# A helical minibinder against RdfA

Target, rod-determining factor RdfA from Halobacteria (possibly a single domain): MNSGDGPSCECKVGRVSHEYGLDDMDTALTTRWRGEGGEEHSLRELEAVFNRAVLRAALQRANVEVLEGELENTYRLLVDDEVSAGSRTQAENRLERDGVDVETVRSDFVSHQSIHTHLRECLDVEKKRERKDPIESARDTVFAMESRTEKVVDNHLARLRENDFDLDGYDVFVDVTVACESCGRHHDVGALLDAGGCDCESAT

Starting binder, 71 residues: GRLERIIQTIILIIKVKRKLKMMIEYVQEKEDNGDYDDEEDRKMLQLYKDAIPKLKRMIARLEKILKRLLS

Predicted complex (target, then binder):
């Protein structure tokens, strides 16, 4: 596997995998990405799989044995945005006392974007996707256009306020209404898409 | 009237929360599946990510207004 001098791939995932001796990682990532032999993993789940393997290897080099649950908790303390700075610092200090170079380990963690790039570009792995549900696709497009409209309106209101337009504080929210020709009912477009149509039905 | 303001505020909160939920789900799905390789997808994903905190703040302000109206 690592019989040569360098990593199998020059991307960060390849370099870190080689540095930490993660010999089966490419196979594990590919298998889990595709769902072969088990549950299909998201890119965020693969990120956690990889980074916990990096952390485990660092702990093993420091002669520290950890249970899987404790490894998962330690990883969470290092990366979770909801963890207080104090708790993170305490976890980092504990790892340093155990002989782990925390700064290096954290810098060697990869993002789910890096995992995706590695799978696609280094391993040439593809994952075929079913076409989106048309209702879901319509919803996504409509909400994106609403958000773009909100930004344009906000930009114009900001400029008007520079010219004495009398408006101090505001929120911009775009709401699209669909009027049914059959019954005259007005629907919020999001609610209409979620419902799959107007419930006035084809009454004769 | 005060009752009409209450009803309008509740309706708006519901609409904003629905939109927020859908945008969070979109971002989660796109990032989980790596479905952001082309420029259009990246722009749309970033647009949603920028909008999410704005909608959260708007909900917080609307809920504060509703609390005052009900007091």

The site offered two aromatic residues, target Phe143 and Phe173, amid acidic ones such as Asp140, Glu146, Asp171 and Asp188. Binder helices 1 and 2 lay across this surface, while the end of helix 1 and the connecting loop reached target Arg44 and Arg120. Every binding verdict here, like every structure, came from computation rather than measurement.

## The Phe173 patch and the connecting loop

If tested, p.Met58Ile was expected to come out behind the running best, then the starting design. Met58, on binder helix 2, had rested against target Asp171 and Phe173. The variant could not be placed reliably, so a poor fit of the shorter, branched side chain was only a possibility.

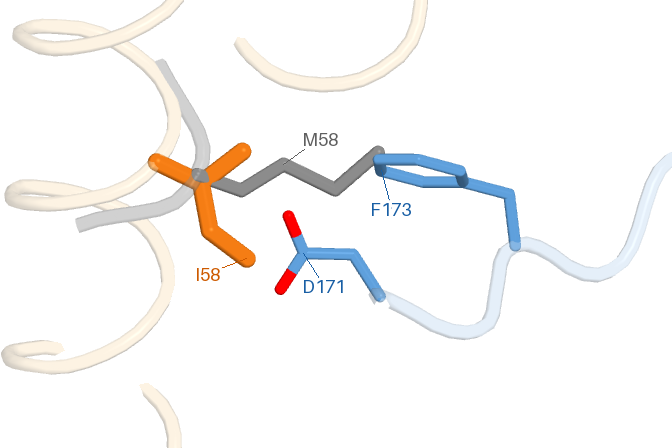
The p.Met58Ile mutation, with the old side chain gray, the new one orange, and target Asp171 and Phe173 blue. Each close-up shows one of several predicted models, with close polar atoms joined by dashes; the description keeps to bonds found in a majority of the models.

p.Asp37Pro: predicted binding improved over the running best. This binder loop residue exchanged a salt bridge to target Arg120 for a backbone hydrogen bond to it. Binder Met23 also gained contact with target Phe143, and binder Tyr26 now hydrogen-bonded to target Asp140. Proline restricts the backbone and may have steadied the loop. The mutation was carried forward.

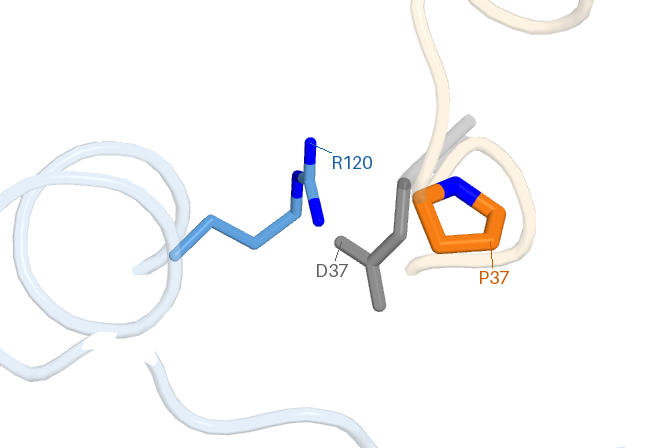
The p.Asp37Pro mutation beside target Arg120, with the old binder laid onto the new pose.

Where p.Pro37Arg + p.Asp38Trp + p.Leu47Arg + p.Tyr48Asp was made, modelled affinity slipped. The binder shifted, and its new residues 37, 38 and 48 held no lasting contacts. That cost the Pro37 bond to target Arg120 and the hold of Tyr48 on target Asp140 and Phe143. Binder residue 47 also left target Phe143, though no single mutation could be blamed.

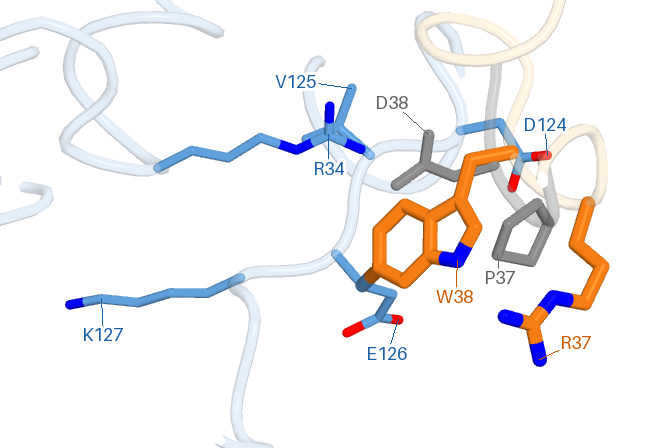
The p.Asp38Trp and p.Pro37Arg mutations near target Arg34 and Asp124 to Lys127, with the old binder laid onto the new pose.

A test of p.Met22Pro + p.Tyr36Phe + p.Met58Trp + p.Arg61Gln was expected to put it far behind the running best. No dependable complex emerged. Proline may have disrupted binder helix 1, while Phe36 lacked the hydroxyl to bond with target His116, Trp58 added bulk by target Phe173, and Gln61 lacked the charge to pair with target Asp171.

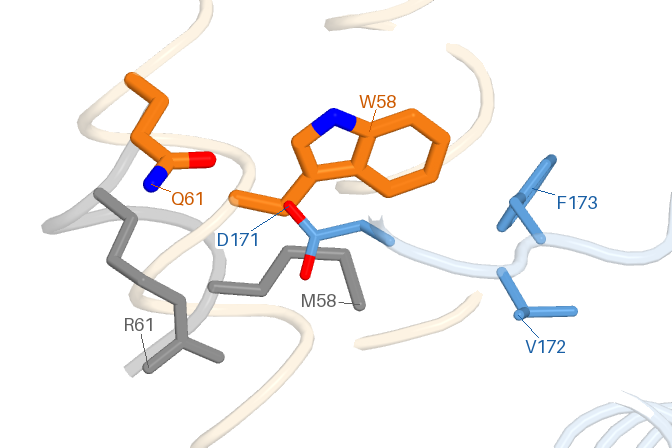
The p.Met58Trp and p.Arg61Gln mutations beside target Asp171, Val172 and Phe173.

p.Gly34Asn + p.Asp35Tyr + p.Pro37Asp + p.Arg61Lys: computed binding improved over the running best. Binder residue 35 gave up a salt bridge to target Arg129, instead lying against target His116 and forming a backbone hydrogen bond to it. The restored binder Asp37 paired with target Arg120 again, Lys61 kept the bridge to target Asp171, and binder Lys30 gained one to target Asp140. All four mutations were kept, their separate contributions unresolved.

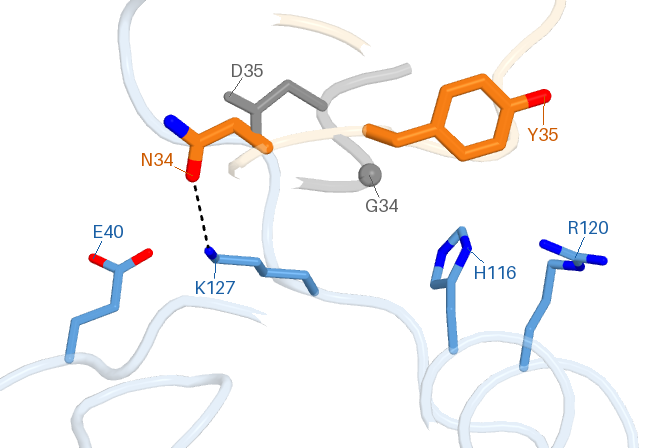
The p.Asp35Tyr and p.Gly34Asn mutations near target His116, Arg120 and Lys127, with the old binder laid onto the new pose.

Where p.Val16Ile was made, predicted affinity fell sharply. Both side chains touched target Phe173 from binder helix 1, so the local contact did not explain the drop. The extra carbon may have nudged the helices, since binder Lys30 lost target Asp140 and binder Leu47 lost target Ala144.

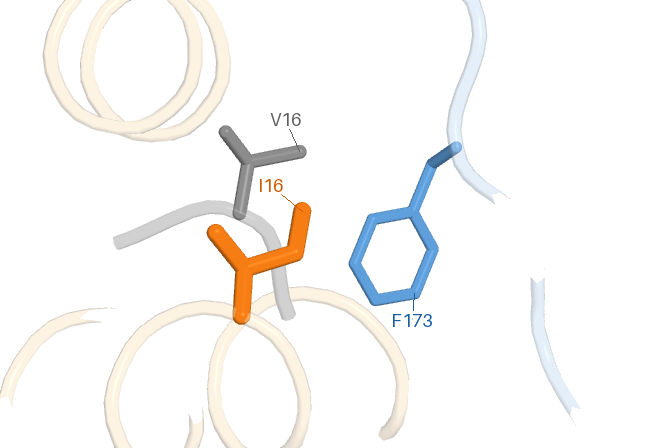
The p.Val16Ile mutation beside target Phe173.

If tested, p.Met58Asn was expected to trail the running best by a wide margin. Asparagine still reached target Asp171 and Phe173, but binder Lys19 left that ring and binder Lys30 lost its bridge to target Asp140. Together with the isoleucine variant, this suggested that methionine's long, flexible, nonpolar chain suited the patch.

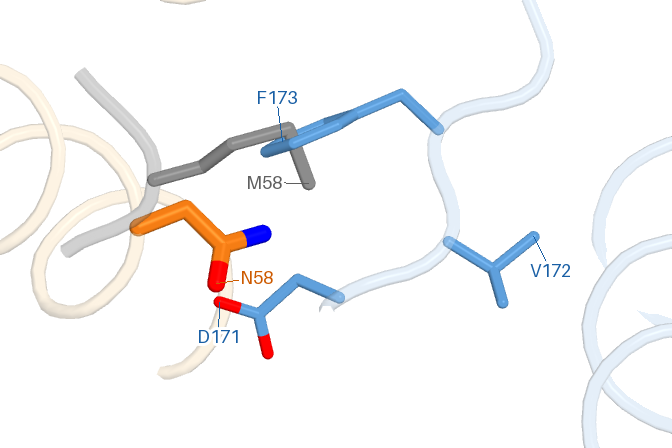
The p.Met58Asn mutation beside target Asp171, Val172 and Phe173.

## Helix 1 and the loop near His116

p.Met22Arg + p.Asp32Asn + p.Asp38Asn: modelled binding deteriorated greatly versus the running best. Binder Met22 had touched target Gly190. In a shifted pose, Arg22 paired with target Glu136 and Asp140, which binder Lys30 lost, and sat near the like charges of target Lys132 and Arg139. The two asparagines also removed salt bridges to target Arg44 and Arg129.

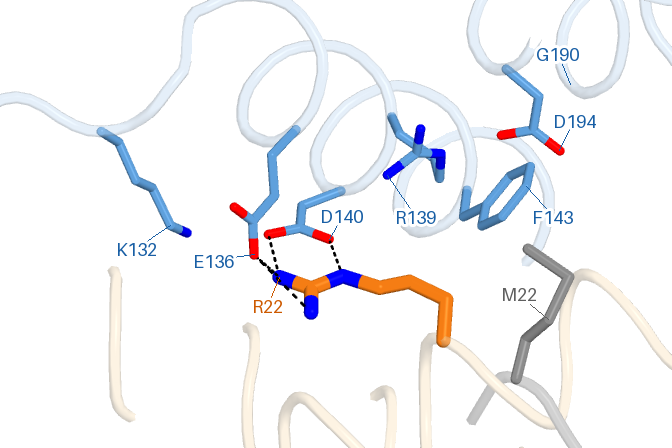
The p.Met22Arg mutation among target Lys132, Glu136, Arg139, Asp140 and Phe143.

Where p.Tyr35Asp was made, computed affinity dropped steeply. The binder loop lost its packing and backbone hydrogen bond from residue 35 to target His116, the pose moved, and binder Lys30 again parted from target Asp140. This lone reversal suggested that tyrosine had helped anchor this version of the binder.

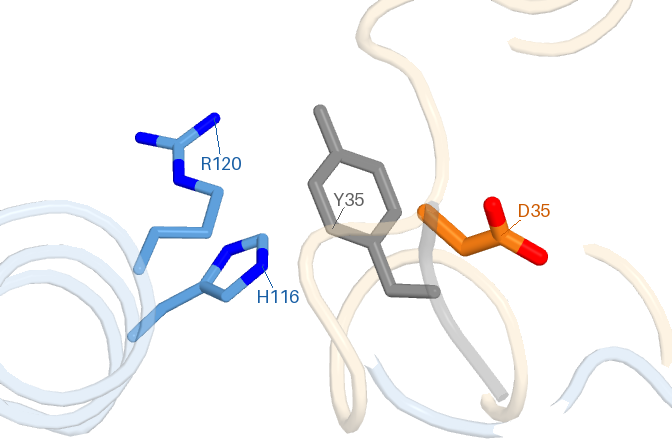
The p.Tyr35Asp mutation near target His116 and Arg120.

If tested, p.Met22Arg + p.Met23Val + p.Asp32Asn was expected to come out ahead of the running best. This time binder Arg22 stayed against target Gly190 and added a salt bridge to target Asp188. Binder Val23 kept contact with target Phe143, while Asn32 only grazed target Ser42 and Arg44. Two of these mutations had fared badly alongside p.Asp38Asn, so their effect apparently depended on the accompanying change. All three were carried forward.

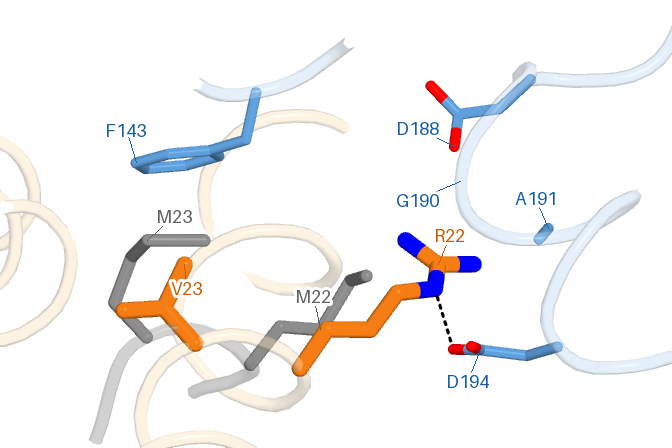
The p.Met22Arg and p.Met23Val mutations near target Phe143, Asp188, Gly190 and Asp194.

p.Tyr35Ala: predicted binding held about steady versus the running best. By now binder Tyr35 merely brushed target Trp33, and alanine made no stable contact. The ring had probably become dispensable once it no longer lay on target His116. The running best kept its tyrosine.

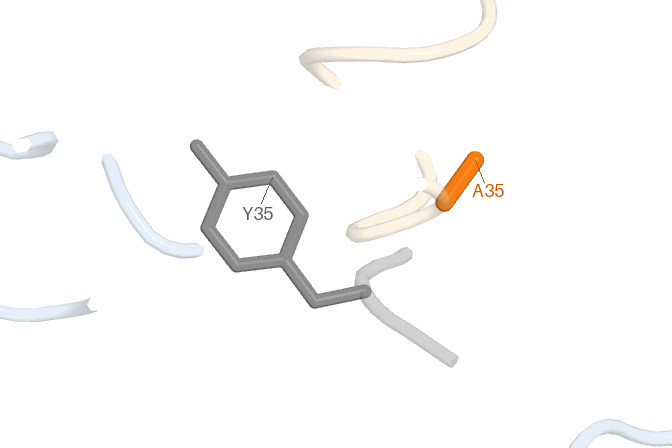
The p.Tyr35Ala mutation, with the old binder laid onto the new pose and no target residue near enough to draw.

## The Phe143 patch and its surroundings

Where p.Leu47Tyr was made, modelled affinity fell heavily. Leu47, on binder helix 2, had nestled against target Phe143, Ala144 and Ser147. The variant had no trustworthy placement, perhaps because a rigid ring could not fit so close to the target helix.

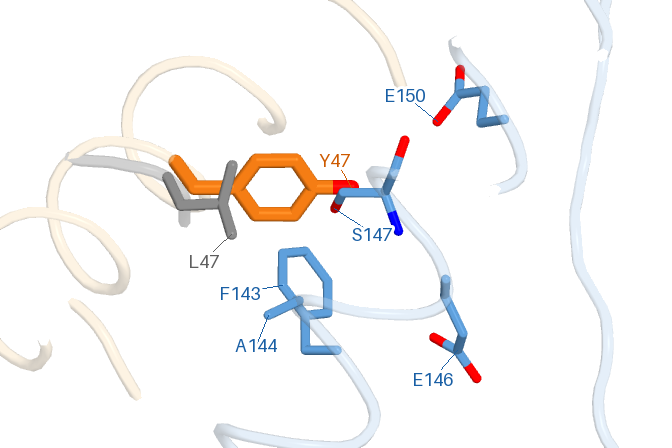
The p.Leu47Tyr variant laid onto the earlier pose, beside target Phe143, Ala144 and Ser147.

A test of p.Tyr26His + p.Asn32Phe + p.Asn33His + p.Tyr35Leu was expected to leave it far behind the running best. Binder Tyr26 had lain against target Arg139 and hydrogen-bonded to target Asp194, whereas the other three residues scarcely met the target. That made Tyr26 a plausible source of the loss, but the mutations were not separated and the new pose was uncertain.

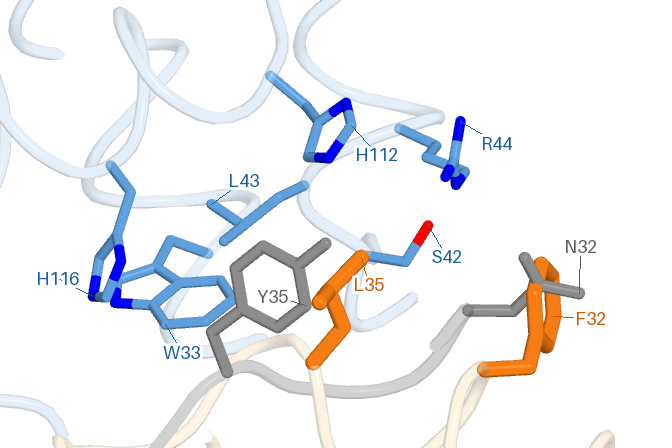
The p.Tyr35Leu and p.Asn32Phe mutations laid onto the earlier pose, near target Trp33, Ser42, Arg44 and His116.

p.Leu47Phe: computed binding deteriorated severely versus the running best. No reliable arrangement replaced leucine's fit against target Phe143, Ala144 and Ser147. Since phenylalanine lacks tyrosine's hydroxyl, ring size or shape seemed a likelier problem than polarity.

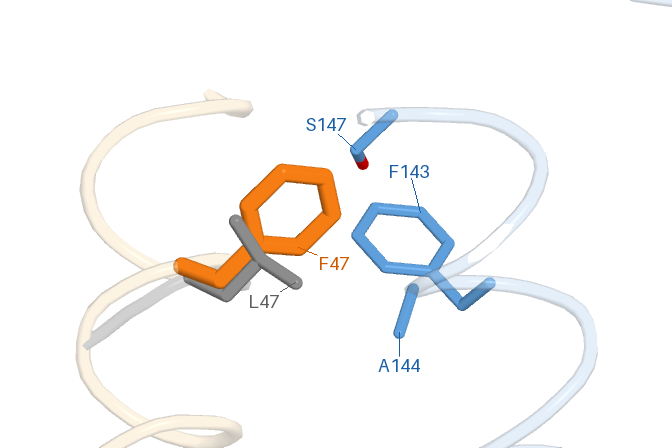
The p.Leu47Phe variant laid onto the earlier pose, beside target Phe143, Ala144 and Ser147.

Where p.Glu31Tyr + p.Tyr35Asp + p.Leu47Trp + p.Tyr48Lys was made, predicted affinity plunged. Binder Trp47 moved along to target Glu150, Lys151 and Asp154, and residue 48 traded its hydrogen bond to target Asp140 for a salt bridge to target Glu150. Although binder Tyr31 met target Arg44, binder Leu12 and Lys15 came off target Phe173. The shift was consistent with crowding at binder position 47, without proving it.

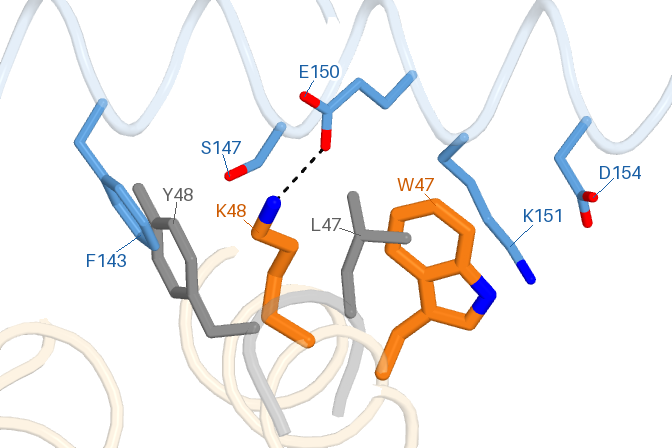
The p.Leu47Trp and p.Tyr48Lys mutations near target Phe143, Glu150, Lys151 and Asp154, with the old binder laid onto the new pose.

If tested, p.Arg22Lys + p.Asn33Val + p.Met44Arg + p.Tyr48Leu was expected to land far behind the running best. Binder Arg22 had paired with target Asp188, while binder Met44 and Tyr48 had both engaged target Asp140 and Phe143. Adding charge beside that ring or losing tyrosine's hydrogen bond might have hurt, but without a credible pose the cause stayed open.

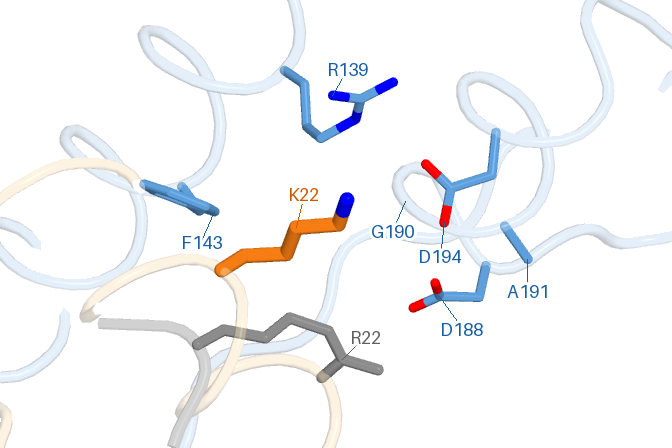
The p.Arg22Lys mutation near target Arg139, Asp188, Gly190 and Asp194.

## The whole interface

The overall best design: GRLERIIQTIILIIKVKRKLKRVIEYVQEKENNNYYDDEEDRKMLQLYKDAIPKLKRMIAKLEKILKRLLS

It carried p.Met22Arg + p.Met23Val + p.Asp32Asn + p.Gly34Asn + p.Asp35Tyr + p.Arg61Lys, with position 37 back at aspartate. Its interface was modelled with confidence, and its predicted binding was far better than that of the start.

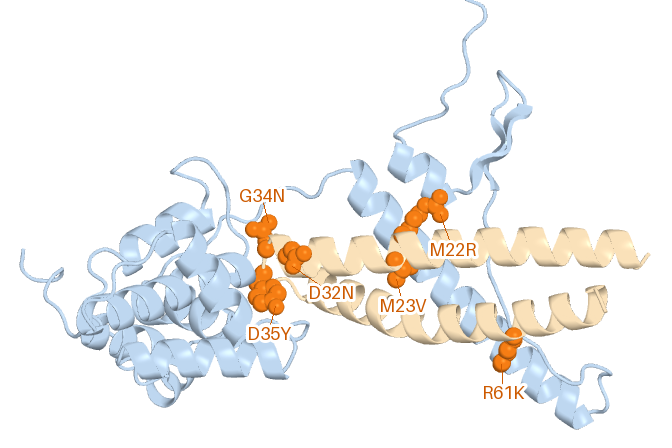
The final complex, with the target pale blue, the binder pale orange and side chains that differ from the start as orange spheres.

The predictions favored close, largely nonpolar cover of the target's two phenylalanines. Binder Leu12, Val16 and Met58 surrounded target Phe173, while binder Val23, Met44, Leu47, Tyr48 and Ala51 surrounded target Phe143. Around these patches, they favored basic residues facing target acids: binder Lys15, Lys19, Arg22 and Lys61 paired with target Asp175, Glu146, Asp188 and Asp171, respectively, and binder Lys30 with target Glu136 and Asp140. Binder Tyr26 and Tyr48 added hydrogen bonds to target Asp194 and Asp140.

The value of the binder's loop contacts depended on the rest of the design. The clearest binder changes to avoid, according to the predictions, were an aromatic ring at position 47, isoleucine at 16, a shorter branched or polar side chain at 58, and aspartate at 35 while tyrosine there held target His116.